# Reshaping a minibinder against a DUF2007 protein

Our target is a DUF2007 domain-containing protein from Betaproteobacteria: MKRLFSAQARVDAWLLRDRLAHANIDAHVFNEHMQSIVGDVPPDLAGPQVWVDDENYARACEVLEAFRAERERAGSVACSRCGEENPATFDLCWKCGGAL

We start from this 69-residue minibinder: SARVKRLLRRMAKNRANLLLFAAALIEKGGRSPRELKDILEEVEREIRDPEVRRNIRYVKRFLEAEENQ

The predicted pose of the binder on its target:
């Protein structure tokens, strides 16, 4: 297996795995709880890691490129009740249940 | 938690939204994958729409993978 993507948040790792599944590419998400040898966790390894089989890596990179462009364009909305940020596709706040 | 269950039920109509909602509850909301899996099992037993039930089962696989780490 090769590491395809180091996500900053679980939401991005799970969405990428979902996109890869639509392309018939199996992917694995590992939540690394790293204990750094020097006591610090490198920022690029602090979050979830998405891995794919070697034979799928080239195709997976194309999916990743499209996914990154999609995420850059993705909108968000702040809940008027609690201020929590939500994906623009939500009609209810994930935190308080307020209408969006 | 009855509020979380009600919200998950509402989100289950859209697979991507249910996935994102579950991820937010774990990442920011302090909920465990096991807790959310148990709640989704309750919702699944109450839902008759086969498409919504498939969405729930799909997201439960993500939660199971988290539990097994």
């Amino acid at each position: 297996m090769k590491r395809l993507f180091s996500a900053q948040a679980r939401v991005d790792a799970w969405l990428l795995r979902d996109r890869l599944a639509h392309a018939n590419i199996d992917a694995h998400v590992f939540n690394e709880h790293m204990q750094s040898i020097v006591g610090d966790v490198p920022p690029d390894l602090a979050g979830p890691q998405v891995w794919v089989d070697d034979e799928n890596y080239a195709r997976a990179c194309e999916v990743l490129e499209a996914f990154r462009a999609e995420r850059e364009r993705a909108g968000s909305v702040a809940c008027s009740r609690c201020g929590e940020e939500n994906p623009a596709t939500f009609d209810l706040c994930w935190k308080c249940g307020g209408a969006l | 938690s009855a509020r979380v269950k009600r919200l998950l039920r509402r989100m289950a109509k859209n697979r991507a939204n249910l996935l994102l909602f579950a991820a937010a509850l774990i990442e920011k909301g302090g909920r465990s994958p096991r807790e959310l899996k148990d709640i989704l099992e309750e919702v699944e037993r109450e839902i008759r729409d086969p498409e919504v039930r498939r969405n729930i089962r799909y997201v439960k696989r993500f939660l199971e993978a988290e539990e097994n780490q």

One side of the target site is helical, with Trp14 among the charged Arg10, Arg17 and Asp18. On the other, loops present the hydrophobic Phe90, Leu92 and Trp94. The binder's second helix spans both, flanked by its first and fourth. All the structures and binding effects here are computed, not measured.

## Trial 1

We begin in the binder's first helix, changing Arg10 to Phe. The arginine forms a salt bridge with target Asp91 and rests against Leu92. Predicted binding is about the same. The ring touches both residues, perhaps offsetting the lost bridge. We keep arginine.

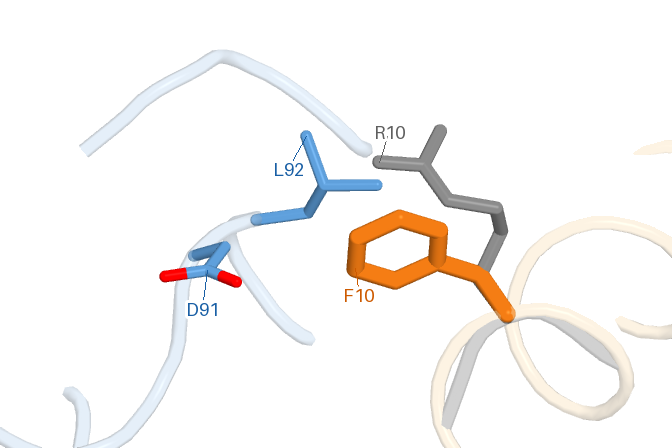
Arg10 to Phe, with the old side chain gray, the new one orange, and target Asp91 and Leu92 blue. Each close-up shows one of several predicted models, with close polar atoms joined by dashes; the description keeps to bonds found in a majority of the models.

## Trial 2

Next come Ile26 to Val and Lys60 to Leu. Ile26, in the second helix, touches target Arg10 and Trp14, while Lys60, in the fourth, has no lasting target contact.

The pair is predicted to bind far better and gives us a new working design. Valine touches only target Arg10, and Leu60 stays off the interface. Trimming position 26 may relieve crowding, though we cannot credit either replacement alone.

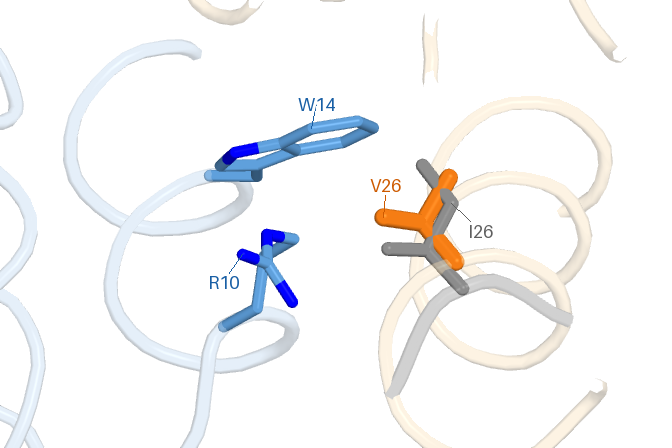
Ile26 to Val, beside target Arg10 and Trp14.

## Trial 3

On this background we repeat binder Arg10 to Phe, where arginine still meets target Asp91 and Leu92. This time the design is predicted to bind worse, so arginine stays. The ring again touches both without a salt bridge, leaving the different outcome unexplained.

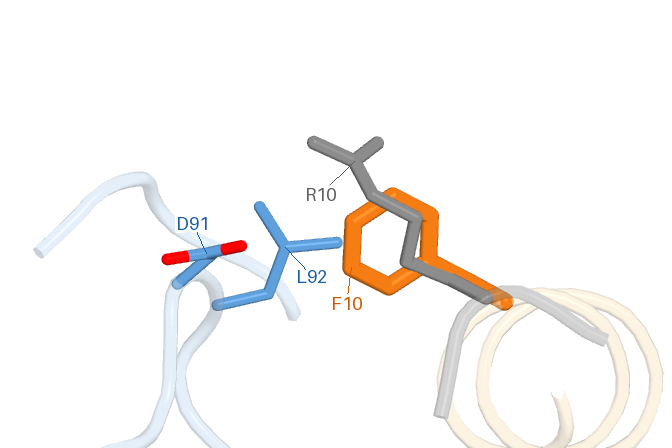
Arg10 to Phe, near target Asp91 and Leu92.

## Trial 4

Now we change Val26 to Met, where valine leans on target Arg10. Predicted binding is far worse. Methionine reaches target Trp14 as well, while the binder's first helix loses contacts with target Asp91 and Leu92. Extra bulk here probably shifts the binder, and we retain valine.

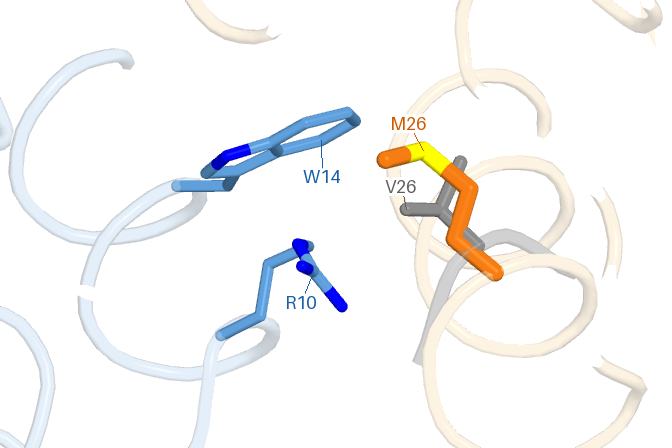
Val26 to Met, with target Arg10 and Trp14.

## Trial 5

In the fourth helix, Ala65 to Asp replaces a residue that only grazes target Arg17. The result is predicted to bind better, and we carry it forward. Aspartate forms a salt bridge with that arginine, which likely outweighs a lost hydrogen bond between binder Gln69 and target Asn31.

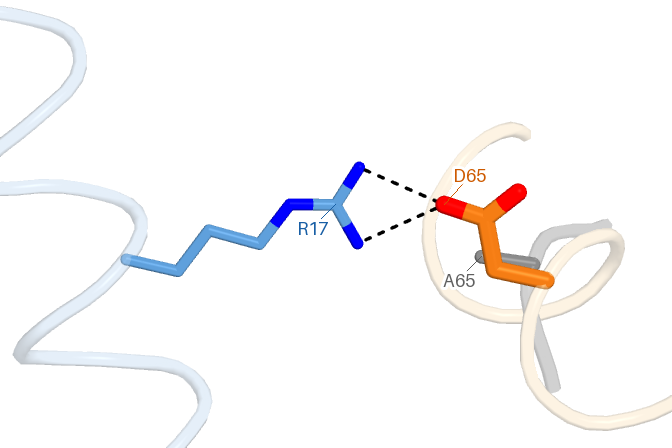
Ala65 to Asp, beside target Arg17.

## Trial 6

Back in the second helix we try Ala24 to Met, where alanine touches target Trp94. This is predicted to bind better and joins the working design. Methionine keeps that contact and reaches target Pro87 and Phe90, apparently covering hydrophobic surface beyond a methyl group's reach.

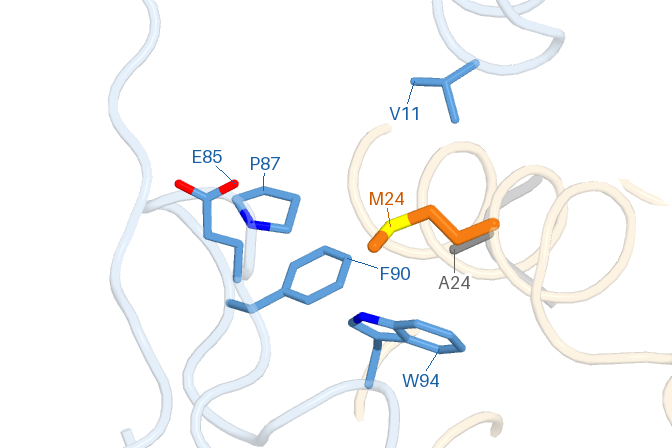
Ala24 to Met, among target Pro87, Phe90 and Trp94.

## Trial 7

We pair Leu19 to Met with Leu25 to Met. The former leucine lies against target Trp14 and Asp18, the latter against Trp94. The design is predicted to bind worse, so both leucines stay. Those contacts persist, and Met19 adds target Leu15. They don't explain the decline, though ordering flexible methionines may carry a cost.

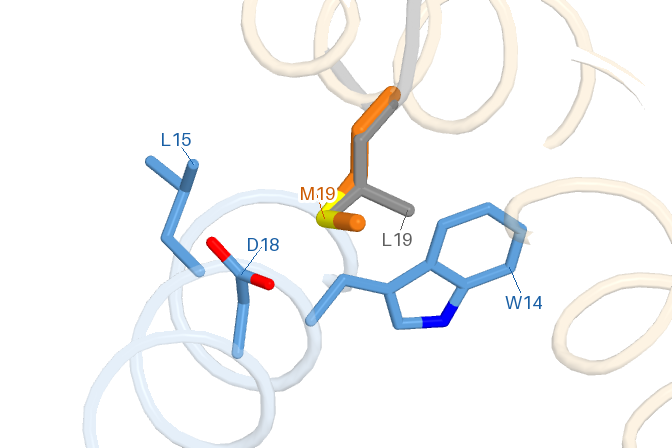
Leu19 to Met, with target Trp14, Leu15 and Asp18.

## Trial 8

Consider Phe21 to Asp with Asp65 to Glu. Phe21 sits against target Trp94, and Asp65 pairs with target Arg17.

Predicted binding is far worse, and we keep neither. Glu65 preserves its bridge, but Asp21 trades target Trp94 for Phe90, and binder Glu27 loses its bridge to target Arg10. A charge among aromatic rings is the likelier cause, although the replacements aren't separated.

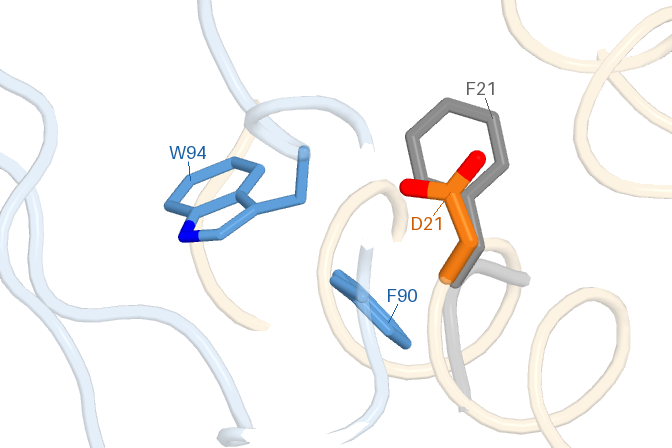
Phe21 to Asp, near target Phe90 and Trp94.

## Trial 9

Binder Arg10 to Asn revisits the contact with target Asp91 and Leu92. Predicted binding hardly moves, and the working design stands. Asparagine still touches Leu92 but forms no salt bridge, suggesting that this bridge is dispensable.

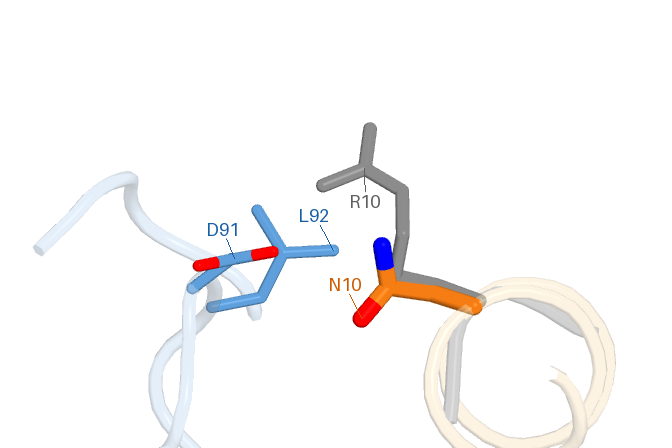
Arg10 to Asn, beside target Asp91 and Leu92.

## Trial 10

A turn away, Leu7 to Ser replaces a side chain resting on target Leu92 and Gly97. It is predicted to bind about as well, and we keep leucine. Serine merely brushes those residues, so this packing probably contributes little.

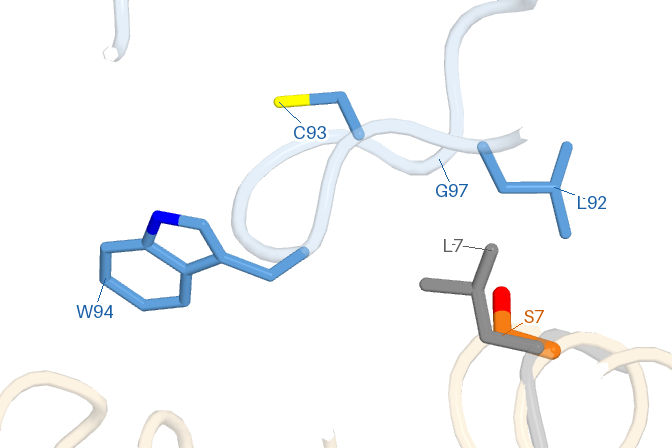
Leu7 to Ser, with target Leu92 and Gly97.

## Trial 11

Phe62 to Glu replaces a fourth-helix ring lying against target Trp14 and Arg17. We see essentially no change in predicted binding. Glutamate still touches Trp14 and bridges to Arg17, perhaps balancing contacts lost elsewhere. Phenylalanine stays.

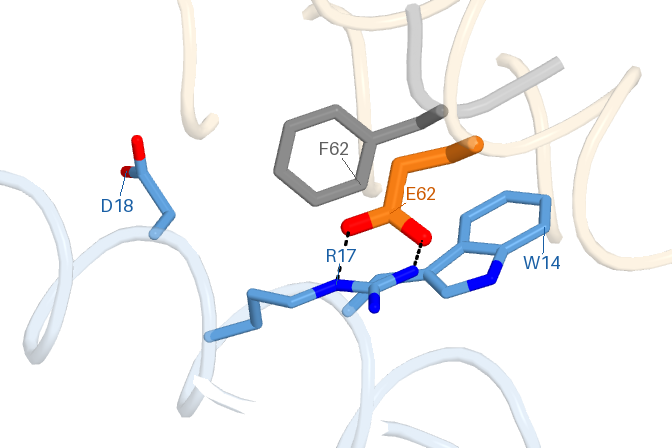
Phe62 to Glu, among target Trp14, Arg17 and Asp18.

## Trial 12

We combine Ala23 to Ser with Tyr58 to Phe. Alanine touches target Val11 and Trp14, and tyrosine hydrogen-bonds to target Asp18.

Predicted binding is similar, and neither is adopted. Ser23 retains only Val11, while Phe58 loses the hydrogen bond but lies against Asp18 and Trp14. The gains and losses may cancel.

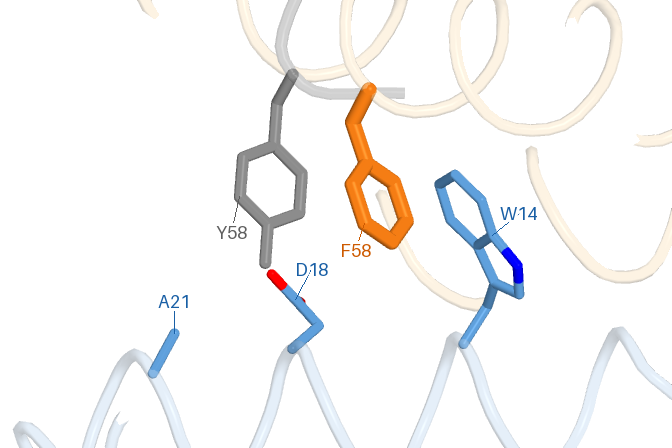
Tyr58 to Phe, near target Trp14, Asp18 and Ala21.

## Trial 13

Leu20 to Lys alters a residue nestled among target Leu15, Pro87 and Phe90. The design is predicted to bind much as before, so leucine remains. Lysine keeps those contacts, adds target Val11 and hydrogen-bonds to Thr89. Its hydrocarbon stem probably substitutes for leucine while its tip finds a polar partner.

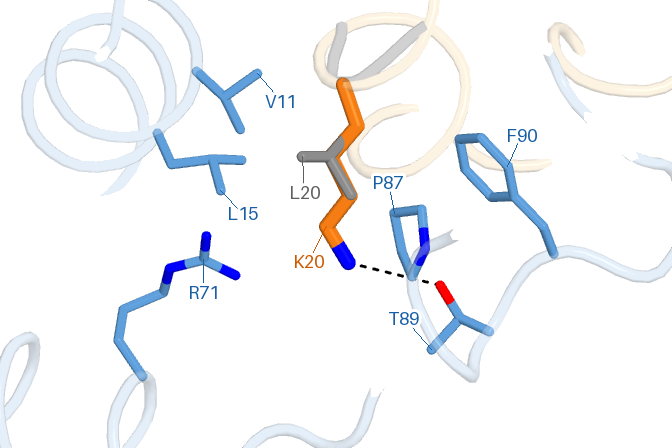
Leu20 to Lys, with target Leu15, Pro87, Thr89 and Phe90.

## Trial 14

Now take Glu27 to Tyr with Tyr58 to His. Glutamate engages both the charge and the backbone of target Arg10, while Tyr58 hydrogen-bonds to target Asp18.

This pair is predicted to bind far worse and is dropped. His58 keeps its hydrogen bond. Tyr27 touches target Arg10, Val11 and Trp14 and hydrogen-bonds to Trp14, which loses its bond to binder Glu66. Disrupting the polar network around target Arg10 is a plausible cause, though histidine may contribute.

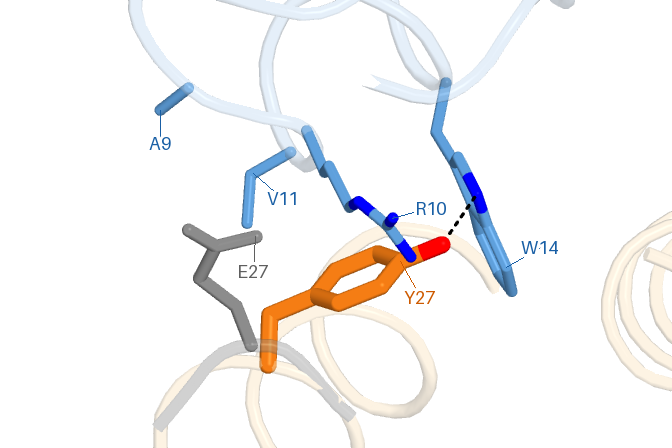
Glu27 to Tyr, beside target Arg10, Val11 and Trp14.

## Trial 15

Asn17 to His replaces a residue that hydrogen-bonds to target Thr89 and touches Phe90. Predicted binding stays level, and we keep asparagine. Histidine touches both without the hydrogen bonds, so those bonds appear optional.

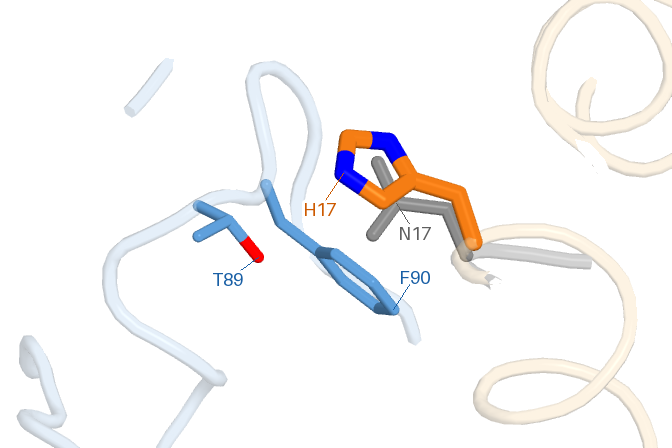
Asn17 to His, near target Thr89 and Phe90.

## Trial 16

Asp65 to Tyr changes the salt-bridge partner of target Arg17. The design is predicted to bind far worse, so aspartate stays. Tyrosine lies against target Arg17 and Val29, and binder Gln69 loses its hydrogen bonds to the target backbone. The ring likely both forfeits charge pairing and displaces the binder's tail.

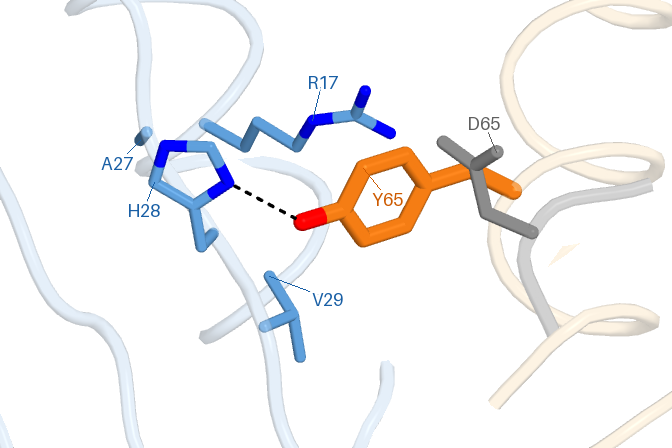
Asp65 to Tyr, with target Arg17 and Val29.

## Trial 17

We try Leu19 to His with Leu20 to Tyr. Leu19 touches target Trp14 and Asp18, and Leu20 touches target Leu15, Pro87 and Phe90.

Predicted binding is far worse, and we discard both. His19 loses Trp14, while Tyr20 adds target Val11 and a hydrogen bond to Arg71. Binder Met24 and Leu25 lose contacts with the target's loops. Either replacement could be disturbing the central hydrophobic packing.

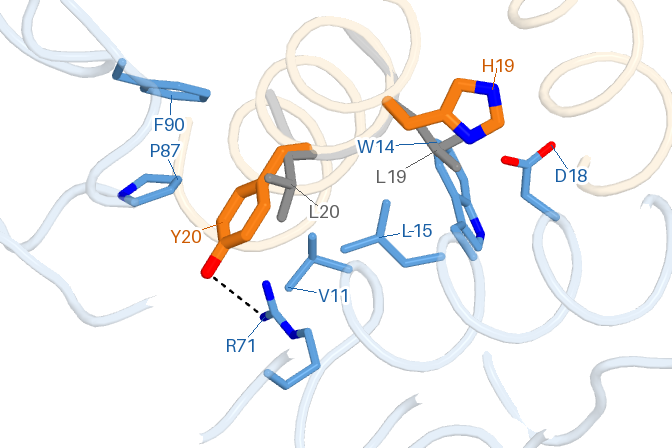
Leu19 to His and Leu20 to Tyr, among target Trp14, Asp18, Arg71 and Phe90.

## Trial 18

Asp65 to Asn comes with Gln69 to Ile. Aspartate pairs with target Arg17, and the terminal glutamine hydrogen-bonds to target Val29 and Asn31.

The combination is predicted to bind far worse and is set aside. Asn65 only skims Arg17, Ile69 scarcely reaches Asn31, and binder Glu66 also loses its bond to Asn31. Losing these polar links probably matters, though we cannot apportion the effect.

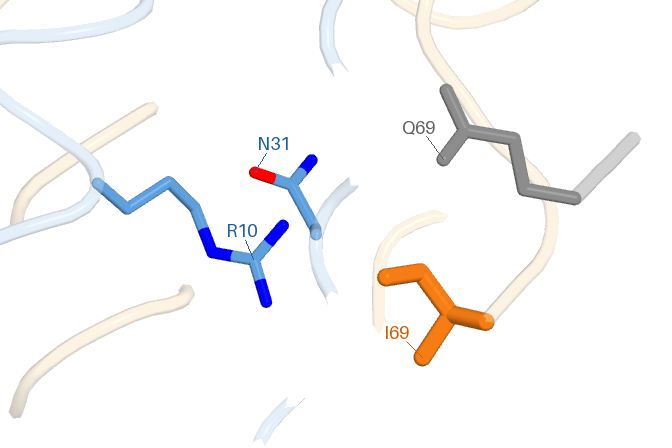
Gln69 to Ile, near target Arg10 and Asn31, with the old binder superimposed on the new pose.

## Trial 19

Phe62 to Tyr adds a hydroxyl to the ring touching target Trp14 and Arg17. Predicted binding is about unchanged, so phenylalanine remains. Tyrosine keeps both contacts and hydrogen-bonds to the backbone of target Asp18, perhaps only repaying the cost of shedding water.

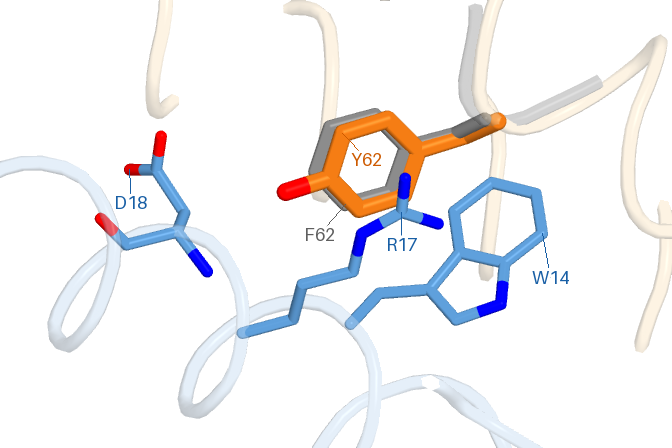
Phe62 to Tyr, beside target Trp14, Arg17 and Asp18.

## What this target wants

The best design carries Ala24 to Met, Ile26 to Val, Lys60 to Leu and Ala65 to Asp. It is predicted to bind far better than the start, with a confidently modelled interface.

Its sequence is: SARVKRLLRRMAKNRANLLLFAAMLVEKGGRSPRELKDILEEVEREIRDPEVRRNIRYVLRFLEDEENQ

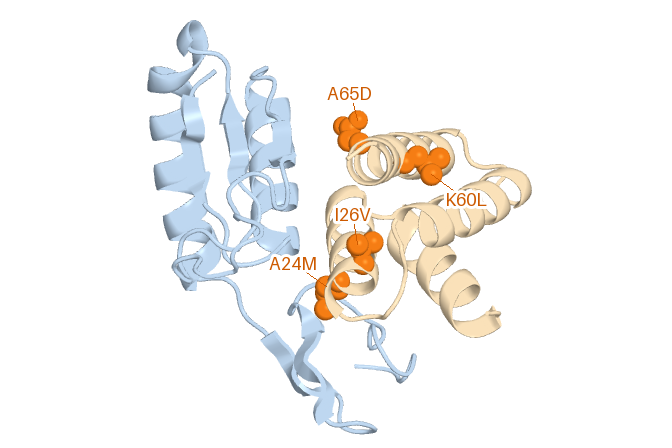
The final complex, with the target pale blue, the binder pale orange and replaced side chains as orange spheres.

The predictions favor a hydrophobic second helix, with methionine at binder position 24 reaching target Pro87, Phe90 and Trp94, and a compact valine at 26. They also favor aspartate at binder position 65, facing target Arg17. Paired replacements suggest, less firmly, keeping the binder's Leu19 and Phe21, its Glu27 opposite target Arg10, and its Gln69 along the target backbone.

Binder positions 7, 17 and 62 look more forgiving, and 20 accepts lysine, but extra contacts alone need not improve predicted binding. The predictions argue against a long side chain at 26, a bulky neutral ring at 65 and, probably, a charge at 21 against the target's aromatic loop residues.